# Shaping a nanobody against a Candidatus Methanofastidiosa phosphodiesterase

The target is a phosphodiesterase from Candidatus Methanofastidiosa, possibly one domain of it: MKIAVMSDVHGNIEALNSVLKDIDNLGIDKIICTGDLVGYGPYPNEVVNTFIDQKIPSTLGNHDLATFDMDLLMELGGIANESIVLTLEIMGQNEKDYLTKLPRSIDFRNLHFVHASPPENVRGYITQKSLNEIKYLFTQFNSSICFIGHTHLLAKYCIENNELKHEPMGEGVVNLDPEQKYIINVGSVGQPRDGIHKAKYLVFDEEYYSLEVRFVDYDVKKVQNKIFELGFPKKNAELLGPI

The starting binder is a nanobody, numbered sequentially along its chain: QVQLQESGGGLVQAGGSLRLSCAASGSTSSIVVYGWYRQAPGKEREFVAGITRSGYTDYADSVKGRFTISRDNAKNTVYLQMNSLKPEDTAVYYCAVLVLLRGGGLSGGGGVKSYWGQGTQVTVSS

The predicted pose of the binder on its target:
Amino acid sequence: MKIAVMSDVHGNIEALNSVLKDIDNLGIDKIICTGDLVGYGPYPNEVVNTFIDQKIPSTLGNHDLATFDMDLLMELGGIANESIVLTLEIMGQNEKDYLTKLPRSIDFRNLHFVHASPPENVRGYITQKSLNEIKYLFTQFNSSICFIGHTHLLAKYCIENNELKHEPMGEGVVNLDPEQKYIINVGSVGQPRDGIHKAKYLVFDEEYYSLEVRFVDYDVKKVQNKIFELGFPKKNAELLGPI
Amino acid sequence: QVQLQESGGGLVQAGGSLRLSCAASGSTSSIVVYGWYRQAPGKEREFVAGITRSGYTDYADSVKGRFTISRDNAKNTVYLQMNSLKPEDTAVYYCAVLVLLRGGGLSGGGGVKSYWGQGTQVTVSS
């Protein structure tokens, strides 16, 4: 079974469409998202409607939560907050209602899916946790692999000989050890933060027990122009590529 | 600048009702969210209710079905109707607003800034 895993789409319909087209070429059996369908990007309705129409399961991300949890919205700072406020001014009610129904986690086969960290945390950056805090997260799920997003950075975590091993992932195939337990950050479709201006997602191959990290080109300029047209923060366009 | 003035607090018996008001003055056209928070003695401040300028509302679970937030745009005033009050609703209630600072244009994102009122005491006797 081949499972495509994506995250942090962030209202970037051009990136999402390119990723879905790439998936169509690969004989993928299942698509699962680890949240943040909205925020930052200028196409929140289009992204949400794609998930509805294609029945793509997703967990709840912190930006999705902020569209209906105003305590979180008031707590968010800076560009994230401004982006969610603008998102709420353009989102339709049906799309807002859909986000309220997203689960905080998904279990599928021997895999766990959550936005920030296991067991079902929607907030908190794994990159800001101590080594002991990260090791503790491995006790918080029973599956062989936990897929996360939130940081927008591809990474692999495991425990070897009671020692945390952590490394970024680049494009290509990574073989996994079936005797090991992993936390895998799938990066971001809509707002990667690794300086490579392509959408990121991955394919888990259950038969070969491997990850294929895929980078997908999309029309960055079209998204940037829409960000400017709708008055979203300039930084949101700058993060997608050269202006 | 935005200035906020809460009113309508007081002493009420359990099961009773109060209506809080928060009048905003100053640069009010940039307010995008109005919120109510409360803080009981010895406890952290907690969210109660919020309303966006587009009219979307949200409530803490502890007050859903009992409290209603609304606003009057002509008066730049937000209201909190509190029904079926319980002793655990006793707190100082604060109005807060989120203001969009010249955000969203090509020449500059301004971000958002919060402003807070001085608070109004609500006491619910058993």
């Amino acid at each position: 079974m081949k499972i495509a895993v994506m995250s942090d789409v962030h209202g970037n319909i051009e990136a999402l469409n390119s990723v879905l087209k790439d998936i169509d070429n690969l004989g993928i059996d299942k698509i699962i998202c680890t949240g943040d369908l909205v925020g930052y990007g200028p196409y929140p309705n289009e992204v949400v409607n794609t998930f509805i129409d294609q029945k793509i399961p997703s967990t709840l991300g912190n930006h999705d939560l902020a569209t209906f949890d105003m305590d979180l919205l008031m707590e968010l700072g800076g560009i994230a907050n401004e982006s969610i406020v603008l998102t709420l001014e353009i989102m339709g009610q049906n799309e807002k209602d859909y986000l309220t129904k997203l689960p905080r986690s998904i279990d599928f086969r021997n895999l766990h899916f959550v936005h920030a960290s296991p067991p079902e945390n929607v907030r908190g950056y794994i990159t800001q946790k101590s080594l002991n805090e990260i090791k503790y997260l491995f006790t918080q799920f029973n599956s062989s692999i936990c897929f996360i997003g939130h940081t927008h950075l591809l990474a692999k975590y495991c425990i070897e000989n009671n020692e945390l091993k952590h490394e970024p992932m680049g494009e290509g195939v990574v073989n996994l050890d079936p005797e090991q337990k992993y936390i895998i950050n799938v990066g971001s479709v809509g707002q990667p933060r690794d300086g490579i201006h392509k959408a990121k997602y991955l394919v888990f191959d259950e038969e070969y027990y491997s990850l294929e990290v895929r980078f997908v080109d999309y029309d960055v300029k079209k998204v940037q122009n829409k960000i400017f047209e709708l008055g979203f923060p300039k930084k949101n366009a700058e993060l997608l590529g050269p202006i | 600048q935005v200035q906020l003035q809460e009113s309508g607090g007081g002493l009420v018996q359990a099961g009773g009702s109060l209506r809080l008001s928060c009048a905003a003055s100053g640069s009010t056209s940039s307010i995008v969210v109005y919120g109510w928070y409360r803080q009981a003695p010895g406890k952290e401040r907690e969210f109660v209710a919020g309303i966006t300028r587009s009219g979307y509302t949200d409530y803490a679970d502890s007050v859903k079905g009992r409290f209603t937030i609304s606003r009057d745009n002509a008066k730049n005033t937000v209201y909190l109707q509190m029904n079926s009050l319980k002793p655990e609703d006793t707190a100082v209630y604060y109005c807060a607003v989120l203001v969009l600072l010249r955000g969203g244009g090509l020449s500059g994102g301004g971000g958002v800034k919060s402003y807070w009122g001085q608070g109004t005491q609500v006491t619910v006797s058993s």

All structures and binding outcomes here are predictions, with no experimental measurements behind them.

## 1. Could Y56M/L98F give the binder a tighter hold on the target?

No, the predicted hold is far looser. In the starting binder, Tyr56 in CDR2 rests against the target's Phe68 and Met70, while Leu98 in CDR3 meets target Met74. The variant cannot be placed reliably, and neither substitution can be blamed alone. The starting design remains the running best.

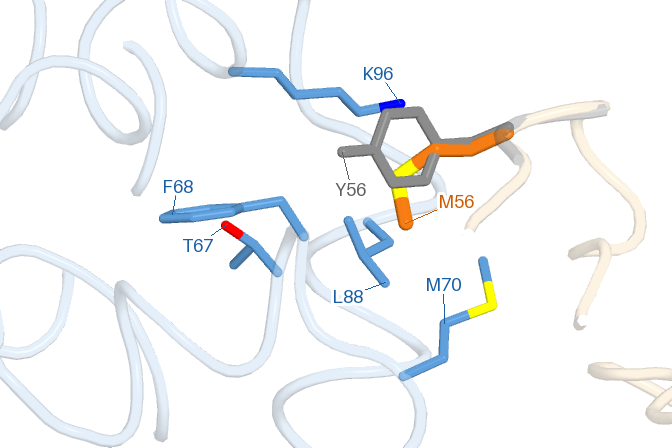
Y56M near target Phe68 and Met70, with the old side chain gray, the new one orange and target residues blue. Throughout, dashed lines are the polar contacts of just the one model drawn; the discussion ignores those that don't recur across predictions.

## 2. Is there any binding penalty from T52M/S107G?

None; the model predicts a bonus. In CDR2, Met52 keeps threonine's contact with target Met70 and also reaches Leu88, as suits a longer, oily side chain. In CDR3, Ser107 has no lasting partner, whereas Gly107 brushes target Phe228, Gly231, Phe232 and Lys234. Either substitution could be responsible, and both carry forward.

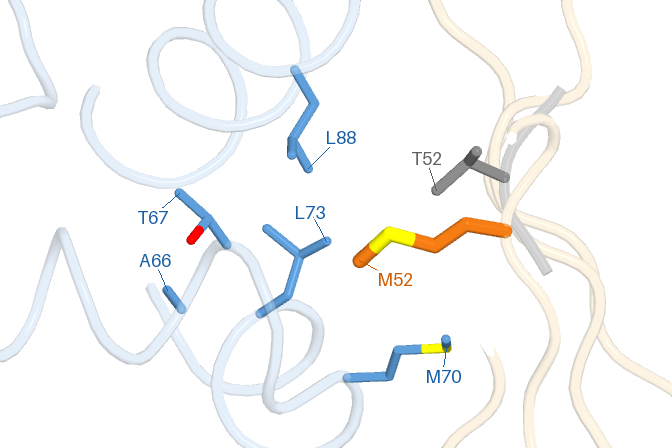
T52M near target Met70, Leu73 and Leu88.

## 3. Is L98I deleterious to binding of the target?

Yes, it is predicted to be deleterious. Isoleucine still meets target Met74, but binder Gly109 loses its backbone hydrogen bond to target Glu82. Branching closer to the backbone may nudge CDR3 out of position, so Leu98 stays.

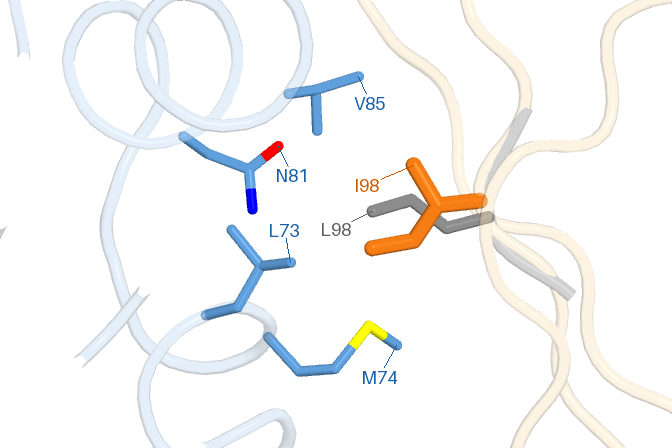
L98I among target Leu73, Met74, Asn81 and Val85.

## 4. Does binding rise after L106D?

No, predicted binding stays flat. Leu106 in CDR3 leans on target Phe228, while aspartate finds no regular partner. That hydrophobic contact apparently contributes little, and the running best is unchanged.

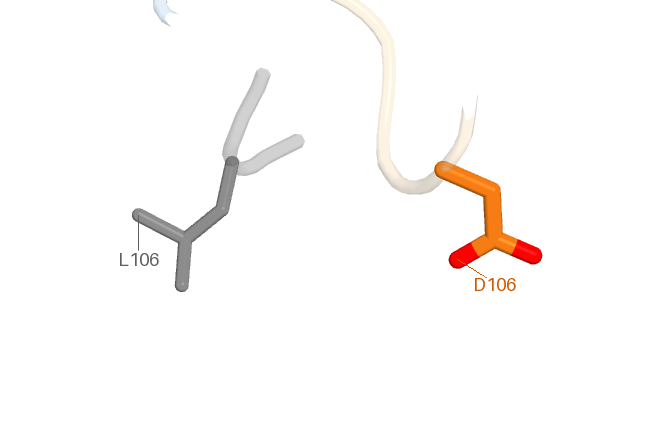
L106D, with the old binder laid onto the new pose and no target residue close enough to draw.

## 5. Should we expect L100W to boost binding?

No, expect a decline. Like leucine, tryptophan at this CDR3 position lies against target Val85 and Leu86, but the bond from binder Gly109 to target Glu82 disappears. The bulky ring may displace the loop without finding new partners. Leu100 is kept.

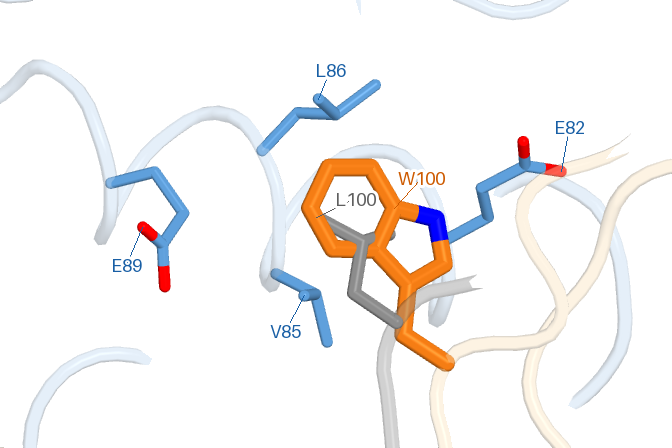
L100W beside target Glu82, Val85, Leu86 and Glu89.

## 6. If the binder carried G111D, would its binding get stronger?

No, it is predicted to weaken instead. The backbone of Gly111 in CDR3 hydrogen-bonds to target Glu82, whereas Asp111 only grazes that residue. Bringing two negative charges together plausibly costs the bond, as might losing glycine's flexibility. Gly111 remains.

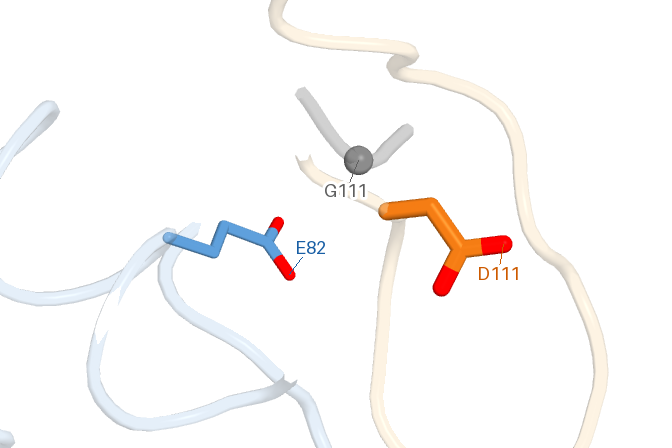
G111D next to target Glu82.

## 7. Could G50A/L98V tighten the binder's hold?

No, the modelled hold is looser. Ala50 in CDR2 presses on target Met70, which glycine only skims, and Val98 still reaches target Met74. However, binder Phe47 loses target Asp71, Tyr56 loses Met70, and Asp58 loses its hydrogen bond to the Met70 backbone. The added methyl may crowd this patch, though valine could also be responsible. Both are dropped.

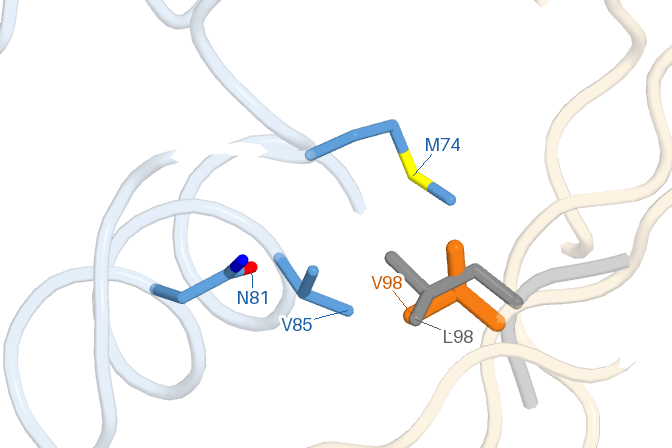
L98V near target Met74, Asn81 and Val85.

## 8. Does D58N carry a binding penalty?

No, it brings a predicted bonus. Asp58 in CDR2 sits close to the target's negatively charged Asp69. Neutral asparagine nestles against Asp69 and hydrogen-bonds to it while keeping the bond to the target's Met70 backbone, so a likely repulsion becomes an attraction.

Its neighbours shift too. Binder Met52 trades target Leu88 for Phe68, and binder Tyr56 leaves Met70 to hydrogen-bond with target Gln93 and the Asp97 backbone. Asn58 joins the running best.

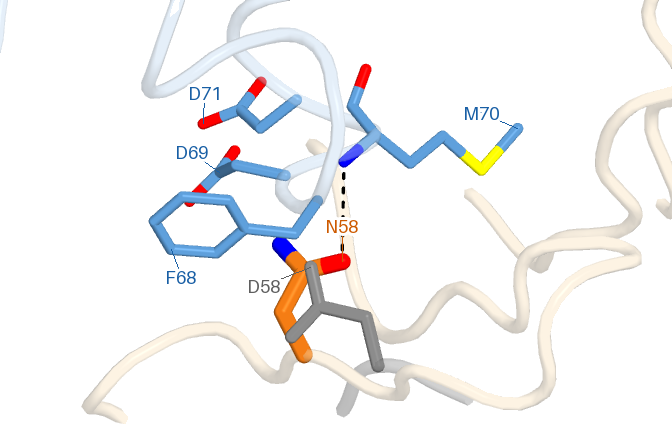
D58N beside target Phe68, Asp69, Met70 and Asp71.

## 9. Is S54E deleterious to binding?

No, it is predicted to be advantageous. Ser54 in CDR2 hardly reaches target Gln93 and Lys96. The longer glutamate lies along Lys96 and forms a salt bridge with it, which probably explains the gain. Glu54 carries forward.

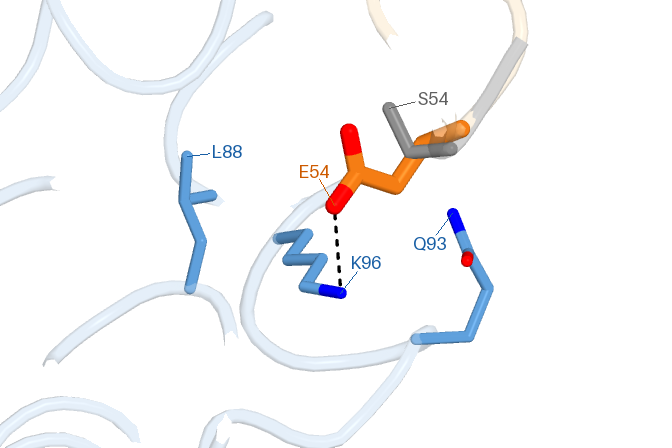
S54E near target Leu88, Gln93 and Lys96.

## 10. Will binding rise after G50D?

No, predicted binding falls sharply. Gly50 sits just at the edge of target Met70, and with aspartate the model finds no convincing arrangement. The site probably has little room, least of all for a negative charge near target Asp69 and Asp71. Gly50 stays.

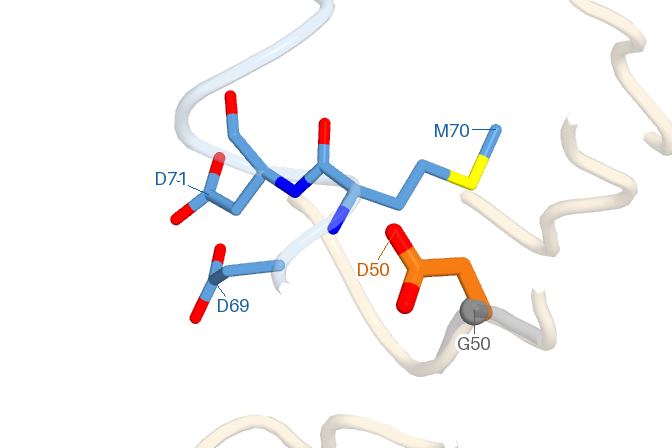
G50D laid onto the earlier design's pose, near target Asp69, Met70 and Asp71.

## 11. Should we expect a boost from L106G?

No, expect essentially no change. In the current running best, Leu106 has no persistent target contact, and glycine makes none either. As with aspartate, this side chain seems to matter little. Leucine is retained.

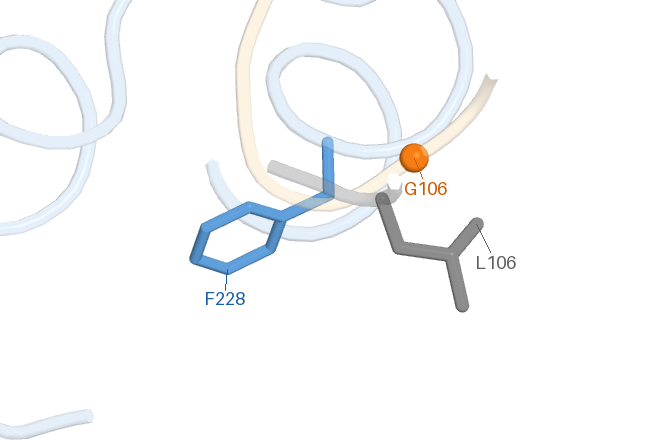
L106G near target Phe228.

## 12. Would the binder bind more strongly with R102Q?

No, predicted binding stays about the same. Glutamine gives up the salt bridge between CDR3's Arg102 and target Glu89, while binder Leu106 picks up target Leu230. Either the new contact compensates or the bridge is worth little. The running best keeps Arg102.

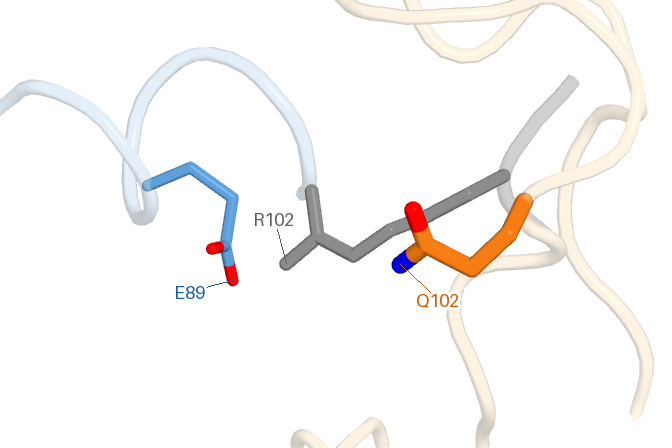
R102Q near target Glu89.

## 13. Could G109S give the binder a tighter hold?

No, the computed hold stays similar. Gly109 in CDR3 now makes a backbone-to-backbone hydrogen bond with target Gly231, and serine bonds to target Glu82 instead. The exchange looks roughly even, and Gly109 remains.

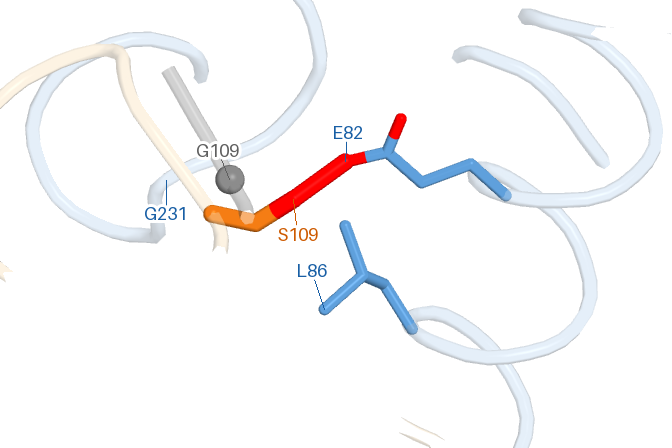
G109S among target Glu82, Leu86 and Gly231.

## 14. Any binding penalty from L98P/G111Q?

Yes, a large predicted penalty. Pro98 keeps target Met74 but loses leucine's contact with Leu73, while Gln111, like glycine here, only grazes target Glu82. Binder Val32 slides from target Val85 to Leu88, and binder Met52 moves from Leu73 to Asp69 and Met70. Binder Arg53 also loses its salt bridge to target Glu89. Proline's rigid backbone could drive this rearrangement, but so could losing glycine. Neither substitution is kept.

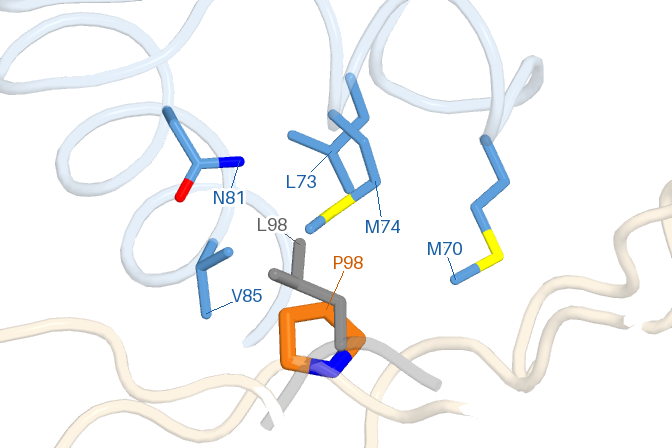
L98P among target Met70, Leu73, Met74 and Val85.

## 15. Is Y34T/G110A deleterious to binding of the target?

No, the pair is predicted to be advantageous. Thr34 in CDR1 makes the same glancing contact with target Met70 as tyrosine. In CDR3, Gly110 only skims target Glu82, whereas Ala110 sits against Leu86 and forms a backbone-to-backbone hydrogen bond with Gly231. These contacts could anchor the loop, though Thr34 may contribute too. Both enter the running best.

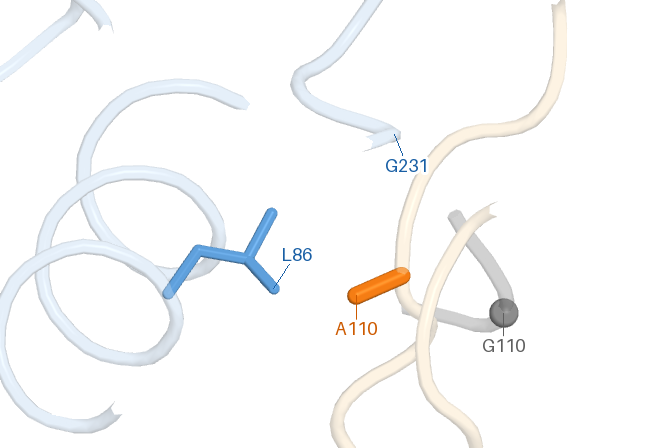
G110A beside target Leu86 and Gly231.

## 16. Does binding rise after G50A/L100Y?

No, predicted binding drops steeply. In the running best, Gly50 borders target Met70 and Leu100 rests against target Val85 and Glu89. The variant has no dependable placement. Both substitutions add bulk where larger residues have already fared poorly, so crowding at either site is plausible. Both are discarded.

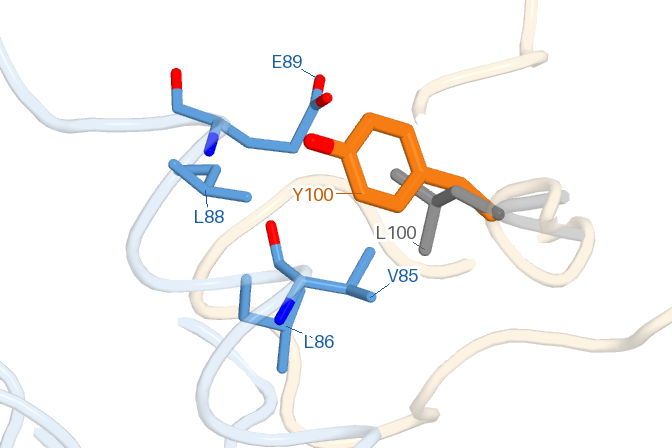
L100Y laid onto the earlier design's pose, near target Val85, Leu86, Leu88 and Glu89.

## 17. Should we expect N58V to boost binding?

No, expect a large decline. Binder Asn58 hydrogen-bonds to target Asp69 and the Met70 backbone, and valine's side chain can do neither. The model no longer settles on a trustworthy complex. Since even aspartate supports one, this position seems to need a polar group. Asn58 stays.

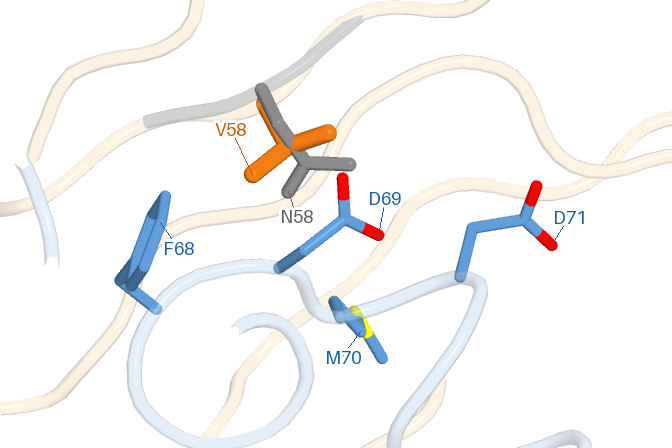
N58V laid onto the earlier design's pose, near target Phe68, Asp69, Met70 and Asp71.

## What this target wants from a binder

The overall best design comes from trial 15 and carries Y34T/T52M/S54E/D58N/S107G/G110A. It is predicted to bind far better than the start, with a confidently modelled interface.

Its sequence is: QVQLQESGGGLVQAGGSLRLSCAASGSTSSIVVTGWYRQAPGKEREFVAGIMREGYTNYADSVKGRFTISRDNAKNTVYLQMNSLKPEDTAVYYCAVLVLLRGGGLGGGAGVKSYWGQGTQVTVSS

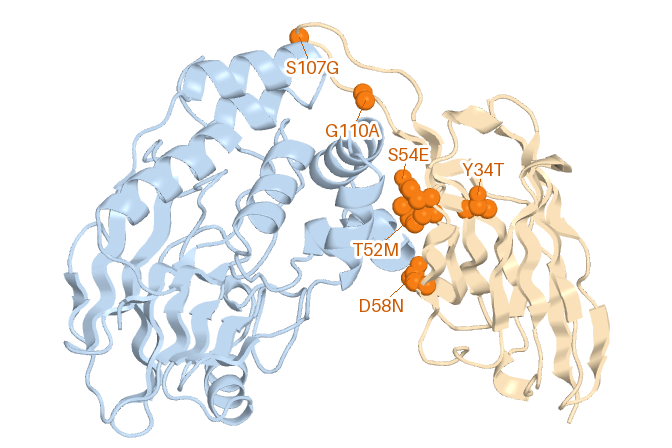
The whole final complex, with the target pale blue, the binder pale orange and side chains that differ from the start as orange spheres.

The predictions favor matching CDR2 to the target's polar groups. A neutral hydrogen-bond donor, Asn58, suits target Asp69 and the Met70 backbone, while an acid, Glu54, suits target Lys96. Binder Arg53 pairs with target Glu89, and binder Tyr56 combines ring contact at Phe68 with hydrogen bonds to Gln93 and Asp97, though neither is tested alone.

For the target's hydrophobic patches, the predictions favor moderately sized nonpolar side chains. Binder Leu98 covers target Leu73, Met74 and Val85, and binder Met52 meets Phe68 and Leu73. Binder Val33 and framework Phe47 contact target Met70, while binder Val32, Leu100 and Val112 gather around target Val85. A small Ala110 fits against target Leu86.

Binder positions 102, 106 and 109 tolerate the substitutions tried, but the predictions favor keeping glycine at 50 and 111. They argue against aspartate near the target's acidic residues, aromatic bulk at binder position 100, valine at 58, and replacing Leu98, even with isoleucine.